# A helical minibinder against a Mucilaginibacter porin

Our target is a porin family protein from Mucilaginibacter, or possibly one domain of it.

Target sequence: MKKTLLALVVLTGAAFSSFAQTSKPVSFGIKGGLNLSKLTASGGGESMSTGTLTSFHAGLFADVAVSETFSVQPALLFTQLGSKETEGDASAKTTINYLQLPVNAIYSAPTGTGKFFIGAGPFLGYGLSAKYKISGAGEANGSADIDFGDNGLKRVNVGVGALAGYKLEDGFLLNVGYDLGLTNIADTDGGSLKTRAFTVSVGYAF

The site combines strands and loops. The strands present the target's L39 to G43, E46 to M48, E85 to E87, Y132, I134 and L193, while the loops around D150 and D189 add acidic side chains. A 69-residue binder lays two helices across this surface.

Starting binder: DDKIIKVLKKAIKFLAIIAAILEKDLKKVVDDDDDDDDKKKKILKKLKMVKKLMKINLDVIEKVEKENQ

The two are predicted to dock like this:
Amino acid sequence: MKKTLLALVVLTGAAFSSFAQTSKPVSFGIKGGLNLSKLTASGGGESMSTGTLTSFHAGLFADVAVSETFSVQPALLFTQLGSKETEGDASAKTTINYLQLPVNAIYSAPTGTGKFFIGAGPFLGYGLSAKYKISGAGEANGSADIDFGDNGLKRVNVGVGALAGYKLEDGFLLNVGYDLGLTNIADTDGGSLKTRAFTVSVGYAF
Amino acid sequence: DDKIIKVLKKAIKFLAIIAAILEKDLKKVVDDDDDDDDKKKKILKKLKMVKKLMKINLDVIEKVEKENQ
């Protein structure tokens, strides 16, 4: 029994030493871009998606090379999600600002001028602020803050994302992606409210 | 005028779906007499927020319709 535990500890240590020998340097970068975001409500056999909010994200990332074709890429982003109904100058919109931590597994394929890459991974979002705003009604316009917690939206939003893009040899990158919120941010039992966003990003790896 | 009322009616429809889910949740808690008051209070607070957003829409519609008369 004690010999089995010792053997597991030794085997675990050997595995960690092997990973350390194959580690590549960490690189860092910045990225930012546009979101096309919607909210989807579901419940009682009914489902409705909102109109699209065009918004943005910006932040930092690290790229941790695991092998020549595989890396793990954590990022820390400010990202705005939500919804917008619009007709001409008239609109009603919900904006939810998150501090977001995606962690993507990245596969890269080299080309003559850079690398194609694809990736996917979980993300965690922490709600910073949220607002409902009506525009295009003149003096009748209105707004309200949306709280987090017991009387509002769930503070934490967990989901998954996927991305594909191209990275040049000089460090410039461009990607598209899709983030699918899996958390019911309305915190209801009988249905759900979930975020989704299509993203376009540019970035630079130092 | 016409555009803002159309927009706000779409927004109210979406908010009404969320409100209906919360009202169903509230009914389940009330019908389940051994459930705690904290769960009931949380549902009521969320429902109050959704109804506040709906009221903002209705108030704007009313003001716009009054100005068109």
């Amino acid at each position: 029994m004690k010999k089995t535990l010792l053997a597991l500890v030794v085997l675990t240590g050997a595995a960690f030493s092997s990973f350390a020998q194959t580690s590549k340097p960490v690189s860092f970068g910045i990225k930012g871009g546009l979101n096309l975001s919607k909210l989807t409500a579901s419940g009682g056999g009914e489902s409705m998606s909102t109109g699209t909010l065009t918004s943005f994200h910006a932040g930092l990332f690290a790229d941790v090379a695991v092998s020549e074709t595989f890396s793990v890429q954590p990022a820390l982003l400010f990202t705005q999600l939500g919804s917008k109904e619009t007709e001409g100058d008239a609109s009603a919109k919900t904006t939810i600002n998150y501090l977001q931590l995606p962690v993507n597994a990245i596969y890269s394929a080299p080309t003559g001028t850079g690398k194609f890459f694809i990736g996917a991974g979980p993300f965690l979002g922490y709600g910073l602020s949220a607002k409902y705003k009506i525009s295009g009604a003149g003096e009748a316009n209105g707004s309200a803050d949306i709280d987090f917690g017991d009387n509002g939206l769930k503070r934490v939003n967990v989901g998954v994302g996927a991305l594909a893009g191209y990275k040049l040899e000089d460090g410039f990158l461009l990607n598209v992606g899709y983030d699918l919120g899996l958390t019911n941010i309305a915190d209801t039992d009988g249905g759900s409210l979930k975020t989704r966003a299509f993203t376009v990003s540019v970035g630079y790896a130092f | 005028d016409d555009k803002i009322i159309k927009v706000l009616k779409k927004a109210i429809k979406f908010l009404a779906i969320i409100a209906a889910i919360l009202e169903k949740d509230l009914k389940k808690v009330v019908d389940d007499d051994d459930d705690d008051d904290d769960k009931k209070k949380k549902i009521l607070k969320k429902l109050k927020m959704v109804k506040k957003l709906m009221k903002i829409n209705l108030d704007v519609i009313e003001k716009v319709e009054k100005e068109n008369q």

Every structure and outcome here is computed, and the verdicts describe modelled interfaces that no experiment has checked. Each mutant carries one replacement and is compared with the template, meaning the best design so far.

## The two ends of the binder

We begin in helix 1 with K to E at position 3, where the lysine rests against the target's E87. Predicted binding is essentially unchanged, and the template stays. The glutamate touches E87 too, although the binder's K10 loses contact with the target's E85. The lysine forms no salt bridge here, which may be why reversing its charge costs so little.

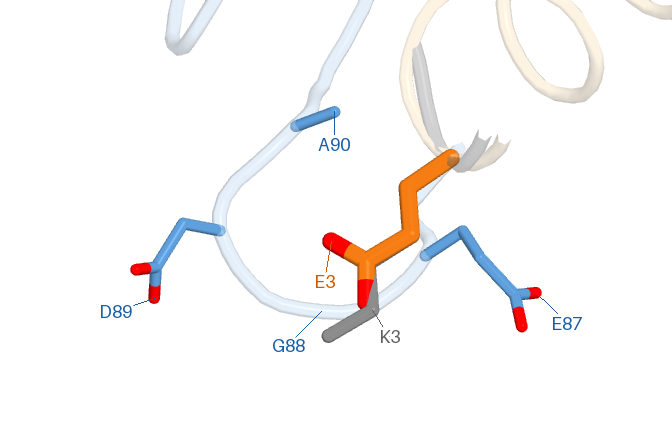
K to E at position 3 beside target E87 and A90, with the old side chain gray, the new one orange and target residues blue. The close-ups each come from a single predicted structure, whose polar contacts are dashed; some don't hold up in repeat predictions, and the text doesn't count them.

Near the end of helix 2, we try K to F at position 63. This lysine touches the target's A140. The mutant is disfavored by the calculation and set aside. It has no reliable docked pose, so we can only speculate that a rigid aromatic ring is awkward beside this loop.

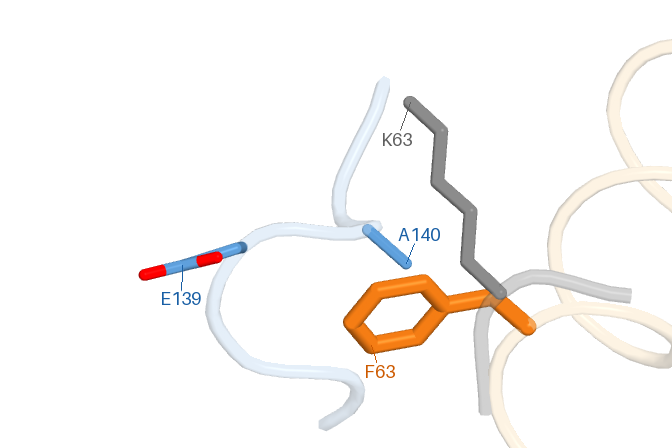
K to F at position 63, with target E139 and A140.

## Around the target's Y132

Take A to G at position 11, in helix 1, where the alanine only grazes the target's A92 and Y132. Predicted binding is sharply reduced, and the model cannot place the binder with confidence. Such faint contacts hardly explain the loss. Glycine tends to destabilize helices, so the alanine may matter chiefly for the binder's own shape.

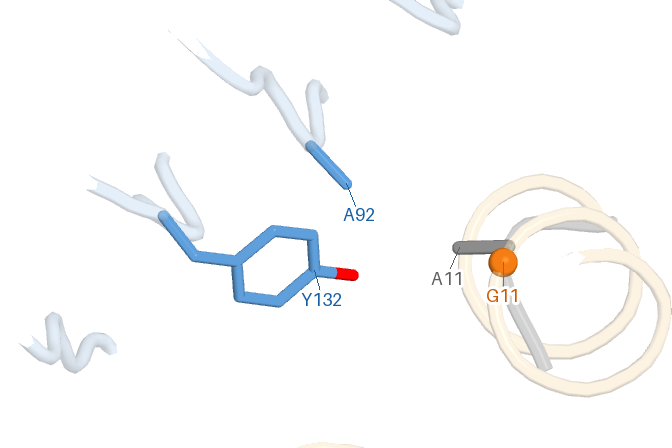
A to G at position 11, with target A92 and Y132.

On helix 2 we make N to H at position 57. The asparagine lies against the target's Y132 and hydrogen bonds to it. This replacement is predicted to be strongly deleterious, again leaving no trustworthy pose. Histidine can form hydrogen bonds, but its larger ring probably cannot reproduce the asparagine's geometry. The starting design remains the template.

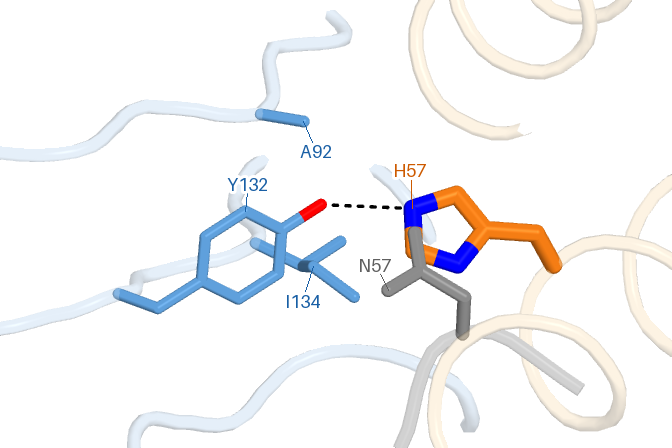
N to H at position 57, with target A92, Y132 and I134.

## The far end of helix 1

Now consider I to Q at position 21. The isoleucine sits among the target's G43, T188, G190 and G191. The mutant is far superior by the score and becomes the template.

Glutamine keeps those neighbors and adds a hydrogen bond to the backbone of the target's G44. The binder's F14 also gains the target's T40, and its I17 gains A41 and S42, while its D25 gives up a backbone hydrogen bond to G190. Glycine-rich surroundings leave backbone groups accessible, so an amide plausibly suits them better than a hydrocarbon does.

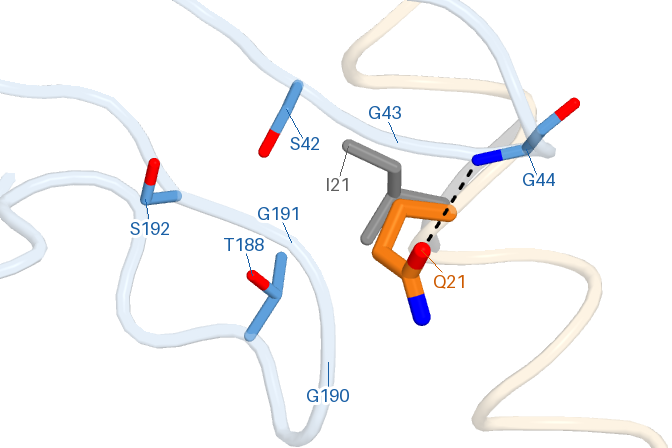
I to Q at position 21, with target G43, G44, T188, G190 and G191.

Next door comes L to Y at position 22, where the leucine touches the target's T188. The calculation favors this mutant, so Y22 is carried forward with Q21.

Tyrosine still meets T188, and now both touches the target's A186 and hydrogen bonds to its backbone. A long ring with a polar tip seems suited to reaching along this loop. Elsewhere, the binder's K42 gains a salt bridge to the target's D150, its I18 reaches A41 and its M49 reaches I146, while its K46 loses a backbone hydrogen bond to D150.

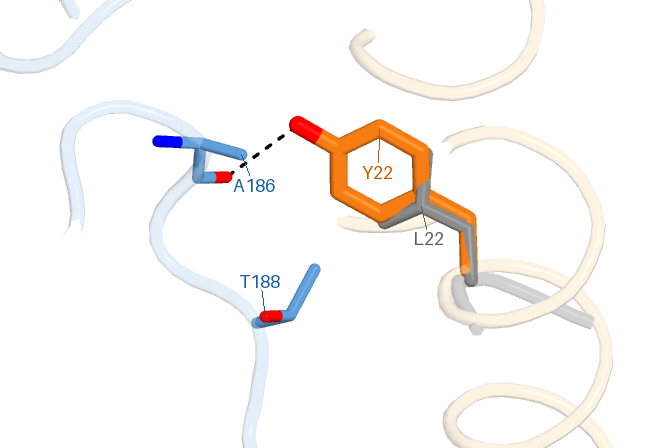
L to Y at position 22, with target A186 and T188.

## Helix 2 and the target's D150 loop

Our next replacement is K to R at position 45, whose lysine leans on the target's N151. It is predicted to be neutral, and we keep the lysine. Arginine adds a salt bridge to the target's D150 and a hydrogen bond to N151, while the binder's K46 loses its touch on N151. Exposed polar bonds compete with water, which may limit their worth.

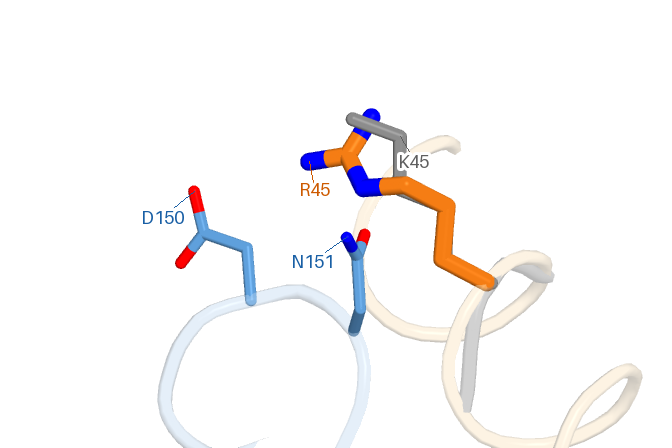
K to R at position 45, with target D150 and N151.

Then comes K to L at position 46. This lysine hydrogen bonds to the backbone of the target's G149 and G152 and contacts D150 and N151. The mutant is inferior by the score and is dropped. Leucine touches N151 and G152 but makes neither bond, and the binder's K42 switches its salt bridge from the target's D150 to D187. The loop probably needs a donor here for its backbone carbonyls.

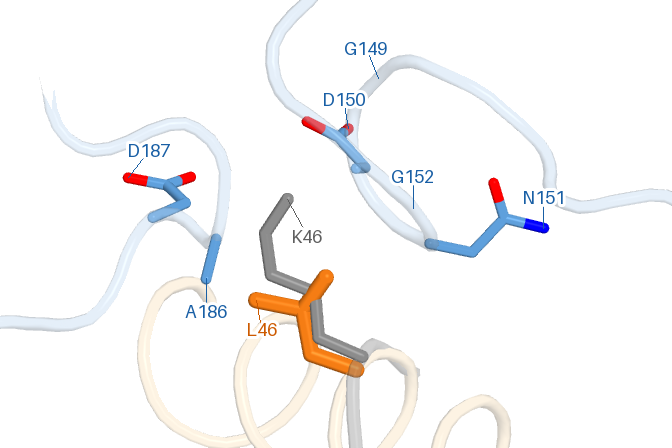
K to L at position 46, with target G149, D150, N151 and G152.

## Along the two helices

In helix 1, we try I to F at position 17. The isoleucine covers the target's A41 to G43 and E46 to M48. Predicted binding stays about level, so the template stands. Phenylalanine retains all of these except S47. The binder's Q21 loses its bond to the target's G44, among other small losses, while its K46 regains one to D150. Either nonpolar side chain apparently covers these strands adequately.

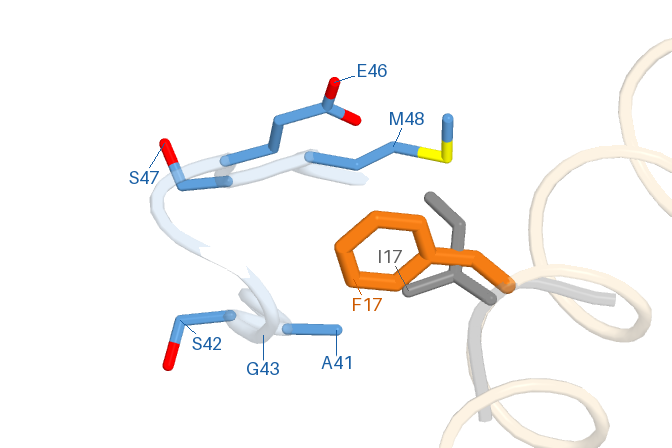
I to F at position 17, with target A41 to G43 and E46 to M48.

In helix 2, M to N at position 49 replaces a methionine lying against the target's I146 and D147. The calculation has no real preference, and methionine stays. Asparagine trades those contacts for a hydrogen bond to the backbone of the target's N151. The binder's K46 gains a salt bridge to D187 but loses its bond to G149, and its K6 loses the bridge to E87. Gains and losses may roughly cancel.

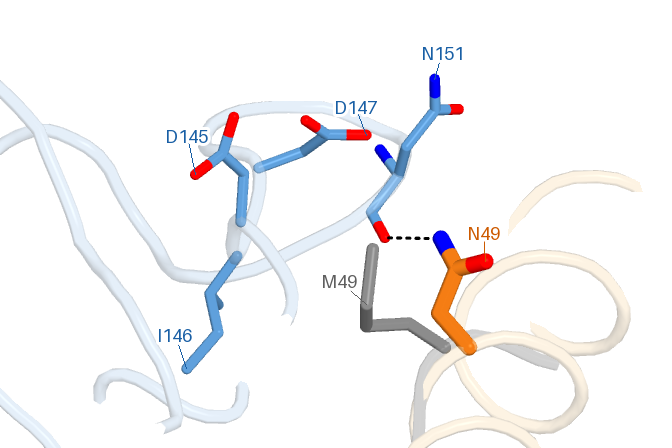
M to N at position 49, with target I146, D147 and N151.

Further along is I to V at position 56, where the isoleucine meets the target's G142. The two designs are about equal by the score, and the template is retained. Valine reaches G142 as well, suggesting that the extra carbon contributes little.

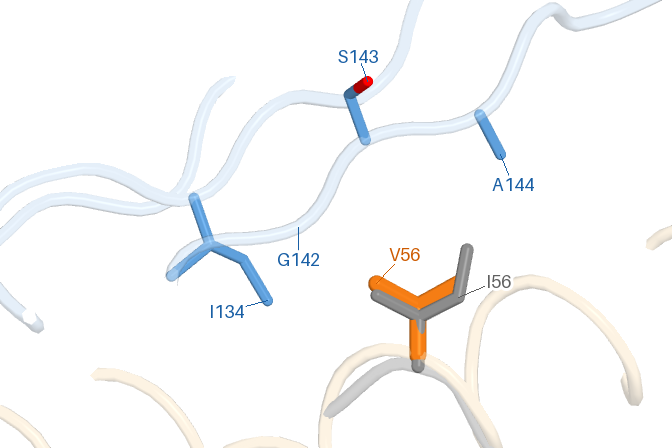
I to V at position 56, with target I134 and G142 to A144.

Back on helix 1, we make K to R at position 10. The lysine contacts the target's M48 and E85. Predicted binding is effectively unchanged, so arginine is not adopted. It forms salt bridges with the target's E85 and E87 and a hydrogen bond to the T86 backbone, and the binder's Q21 gains hydrogen bonds too. However, the binder's K6 loses its own bridge to E87, so arginine may partly be taking over a neighbor's job.

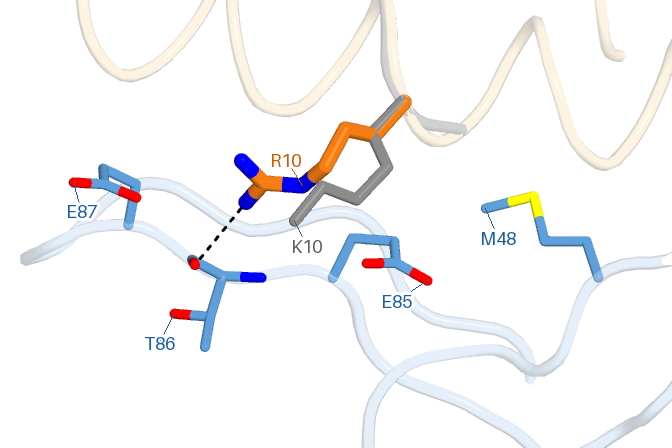
K to R at position 10, with target M48, E85, T86 and E87.

## The lysines of helix 2

K to A at position 63 shortens the side chain that touches the target's A140. This is predicted to be neutral and is not carried forward. Alanine only brushes A140, while far away the binder's Q21 gains hydrogen bonds and a few helix 1 contacts slip. The lysine's contact appears dispensable.

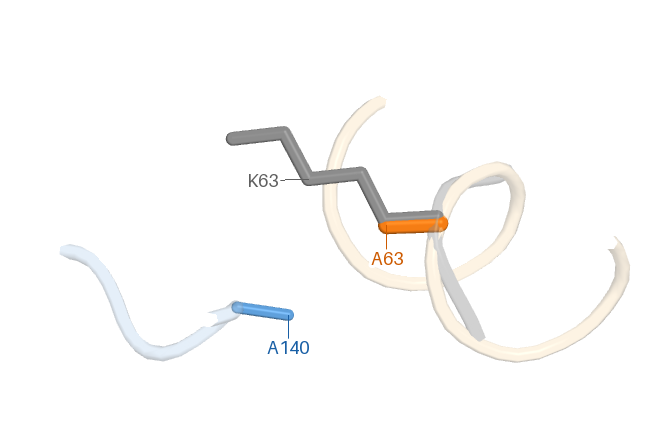
K to A at position 63, with target A140.

With K to Q at position 63, we replace that same lysine beside the target's A140. The mutant is neither favored nor disfavored, and the template holds. Glutamine preserves the contact. Since lysine, alanine and glutamine all serve, phenylalanine's trouble probably comes from its bulk or greasiness and not from the missing charge.

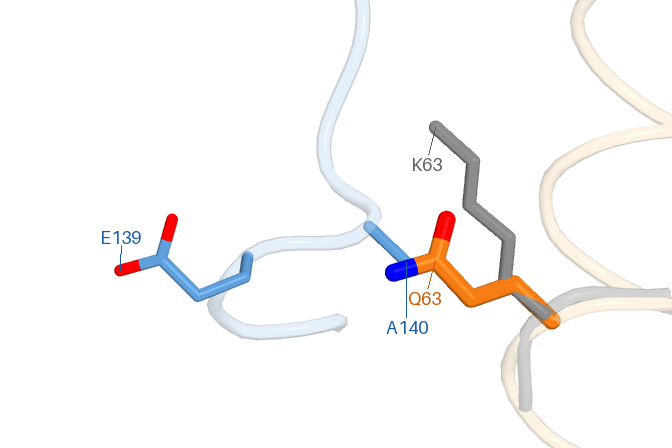
K to Q at position 63, with target E139 and A140.

We turn to K to M at position 45, where the lysine adjoins the target's N151. Predicted binding hardly moves, and lysine remains. Methionine touches N151 too, though the binder's I18 loses the target's A41. Taken with the arginine mutant, this suggests that charge matters little here.

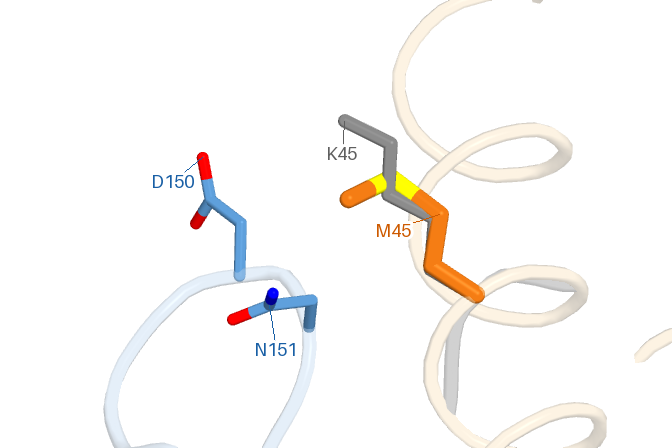
K to M at position 45, with target D150 and N151.

K to H at position 39 alters a lysine that forms a salt bridge with the target's D189. The calculation rates the mutant about level with the template, which we keep. Histidine hydrogen bonds to D189, while the binder's M49 loses the target's I146. A polar partner may be enough for this aspartate.

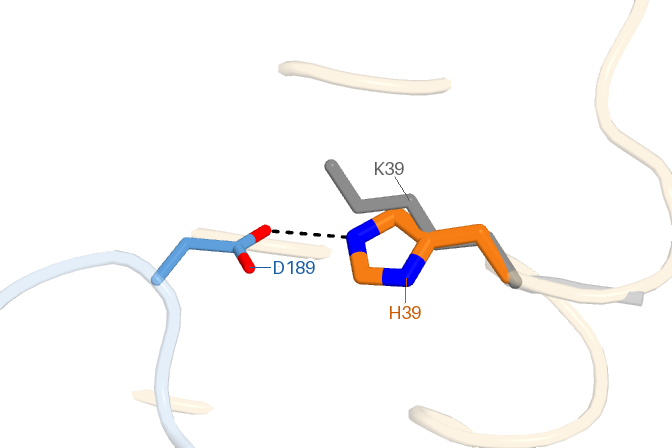
K to H at position 39, with target D189.

## Helix 1 and the target's strands

Now take I to K at position 17, the isoleucine spanning the target's A41 to G43 and E46 to M48. The mutant is heavily disfavored by the calculation and discarded. Lysine finds no stable contact, and the binder shifts: its K6 loses the bridge to the target's E87, its V7 leaves A92 and its F14 leaves T40. Given that phenylalanine is tolerated, the likely problem is placing a charge where nonpolar cover is needed.

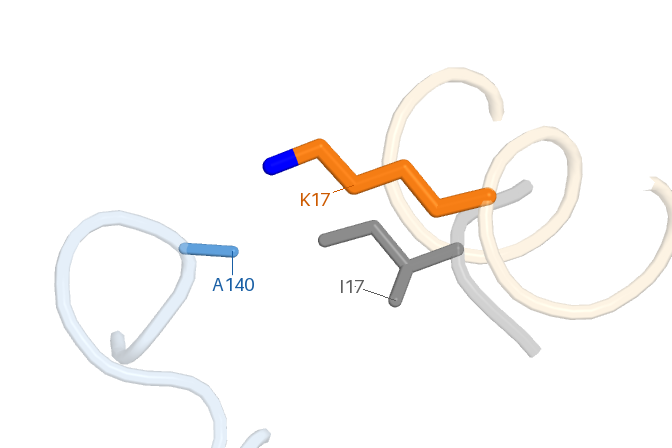
I to K at position 17, with the old binder laid onto the new pose and target A140 drawn.

K to S at position 3 trims the lysine resting on the target's E87. The replacement is predicted to be neutral, and the template is unaltered. Serine still touches E87, with scattered changes elsewhere, including loss of the bond from the binder's Q21 to the target's G44. As with glutamate, this position seems largely indifferent to its side chain.

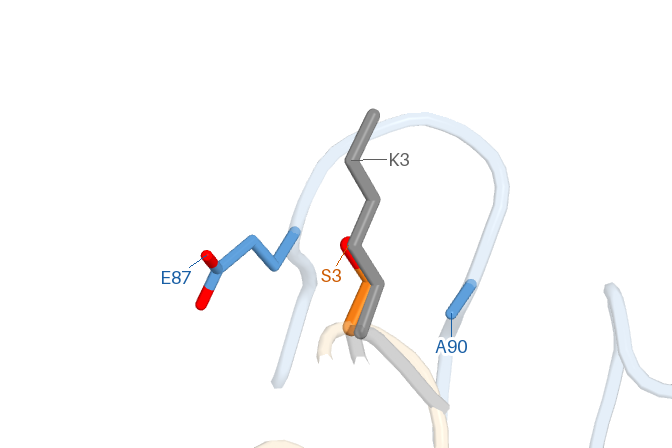
K to S at position 3, with target E87 and A90.

## What this target wants

The best design overall carries I to Q at position 21 and L to Y at position 22. Its modelled interface is confident, and its predicted binding is greatly improved over the start.

Final binder: DDKIIKVLKKAIKFLAIIAAQYEKDLKKVVDDDDDDDDKKKKILKKLKMVKKLMKINLDVIEKVEKENQ

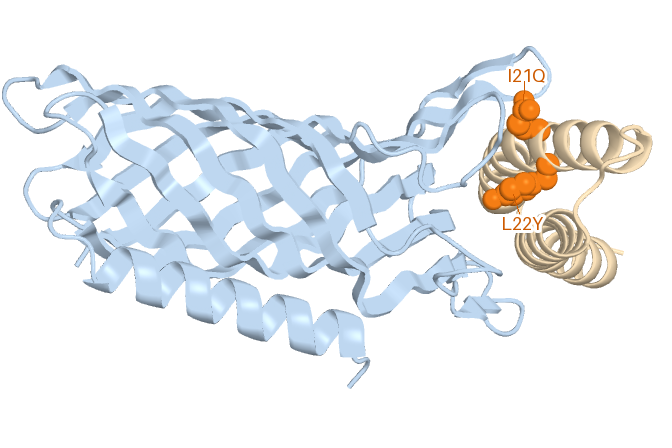
The whole final complex, with the target pale blue, the binder pale orange and side chains that differ from the start as orange spheres.

The predictions favor nonpolar cover over the target's strands, with isoleucine or phenylalanine at binder position 17. The binder's V7, F14, I18, L53 and V60 also supply nonpolar contact, though none is tested by replacement.

At the loops, the predictions favor side chains that hydrogen bond to the target's backbone: the binder's Q21 to G44, its Y22 to A186, and its K46 to G149 and G152. Near the target's Y132, they favor keeping the binder's N57 and A11.

Binder positions 3, 10, 39, 45, 49 and 56 tolerate the alternatives tried, and added salt bridges bring no clear computed gain. The calculations advise against glycine at 11, lysine at 17 and histidine at 57 most strongly, and also against leucine at 46 and phenylalanine at 63.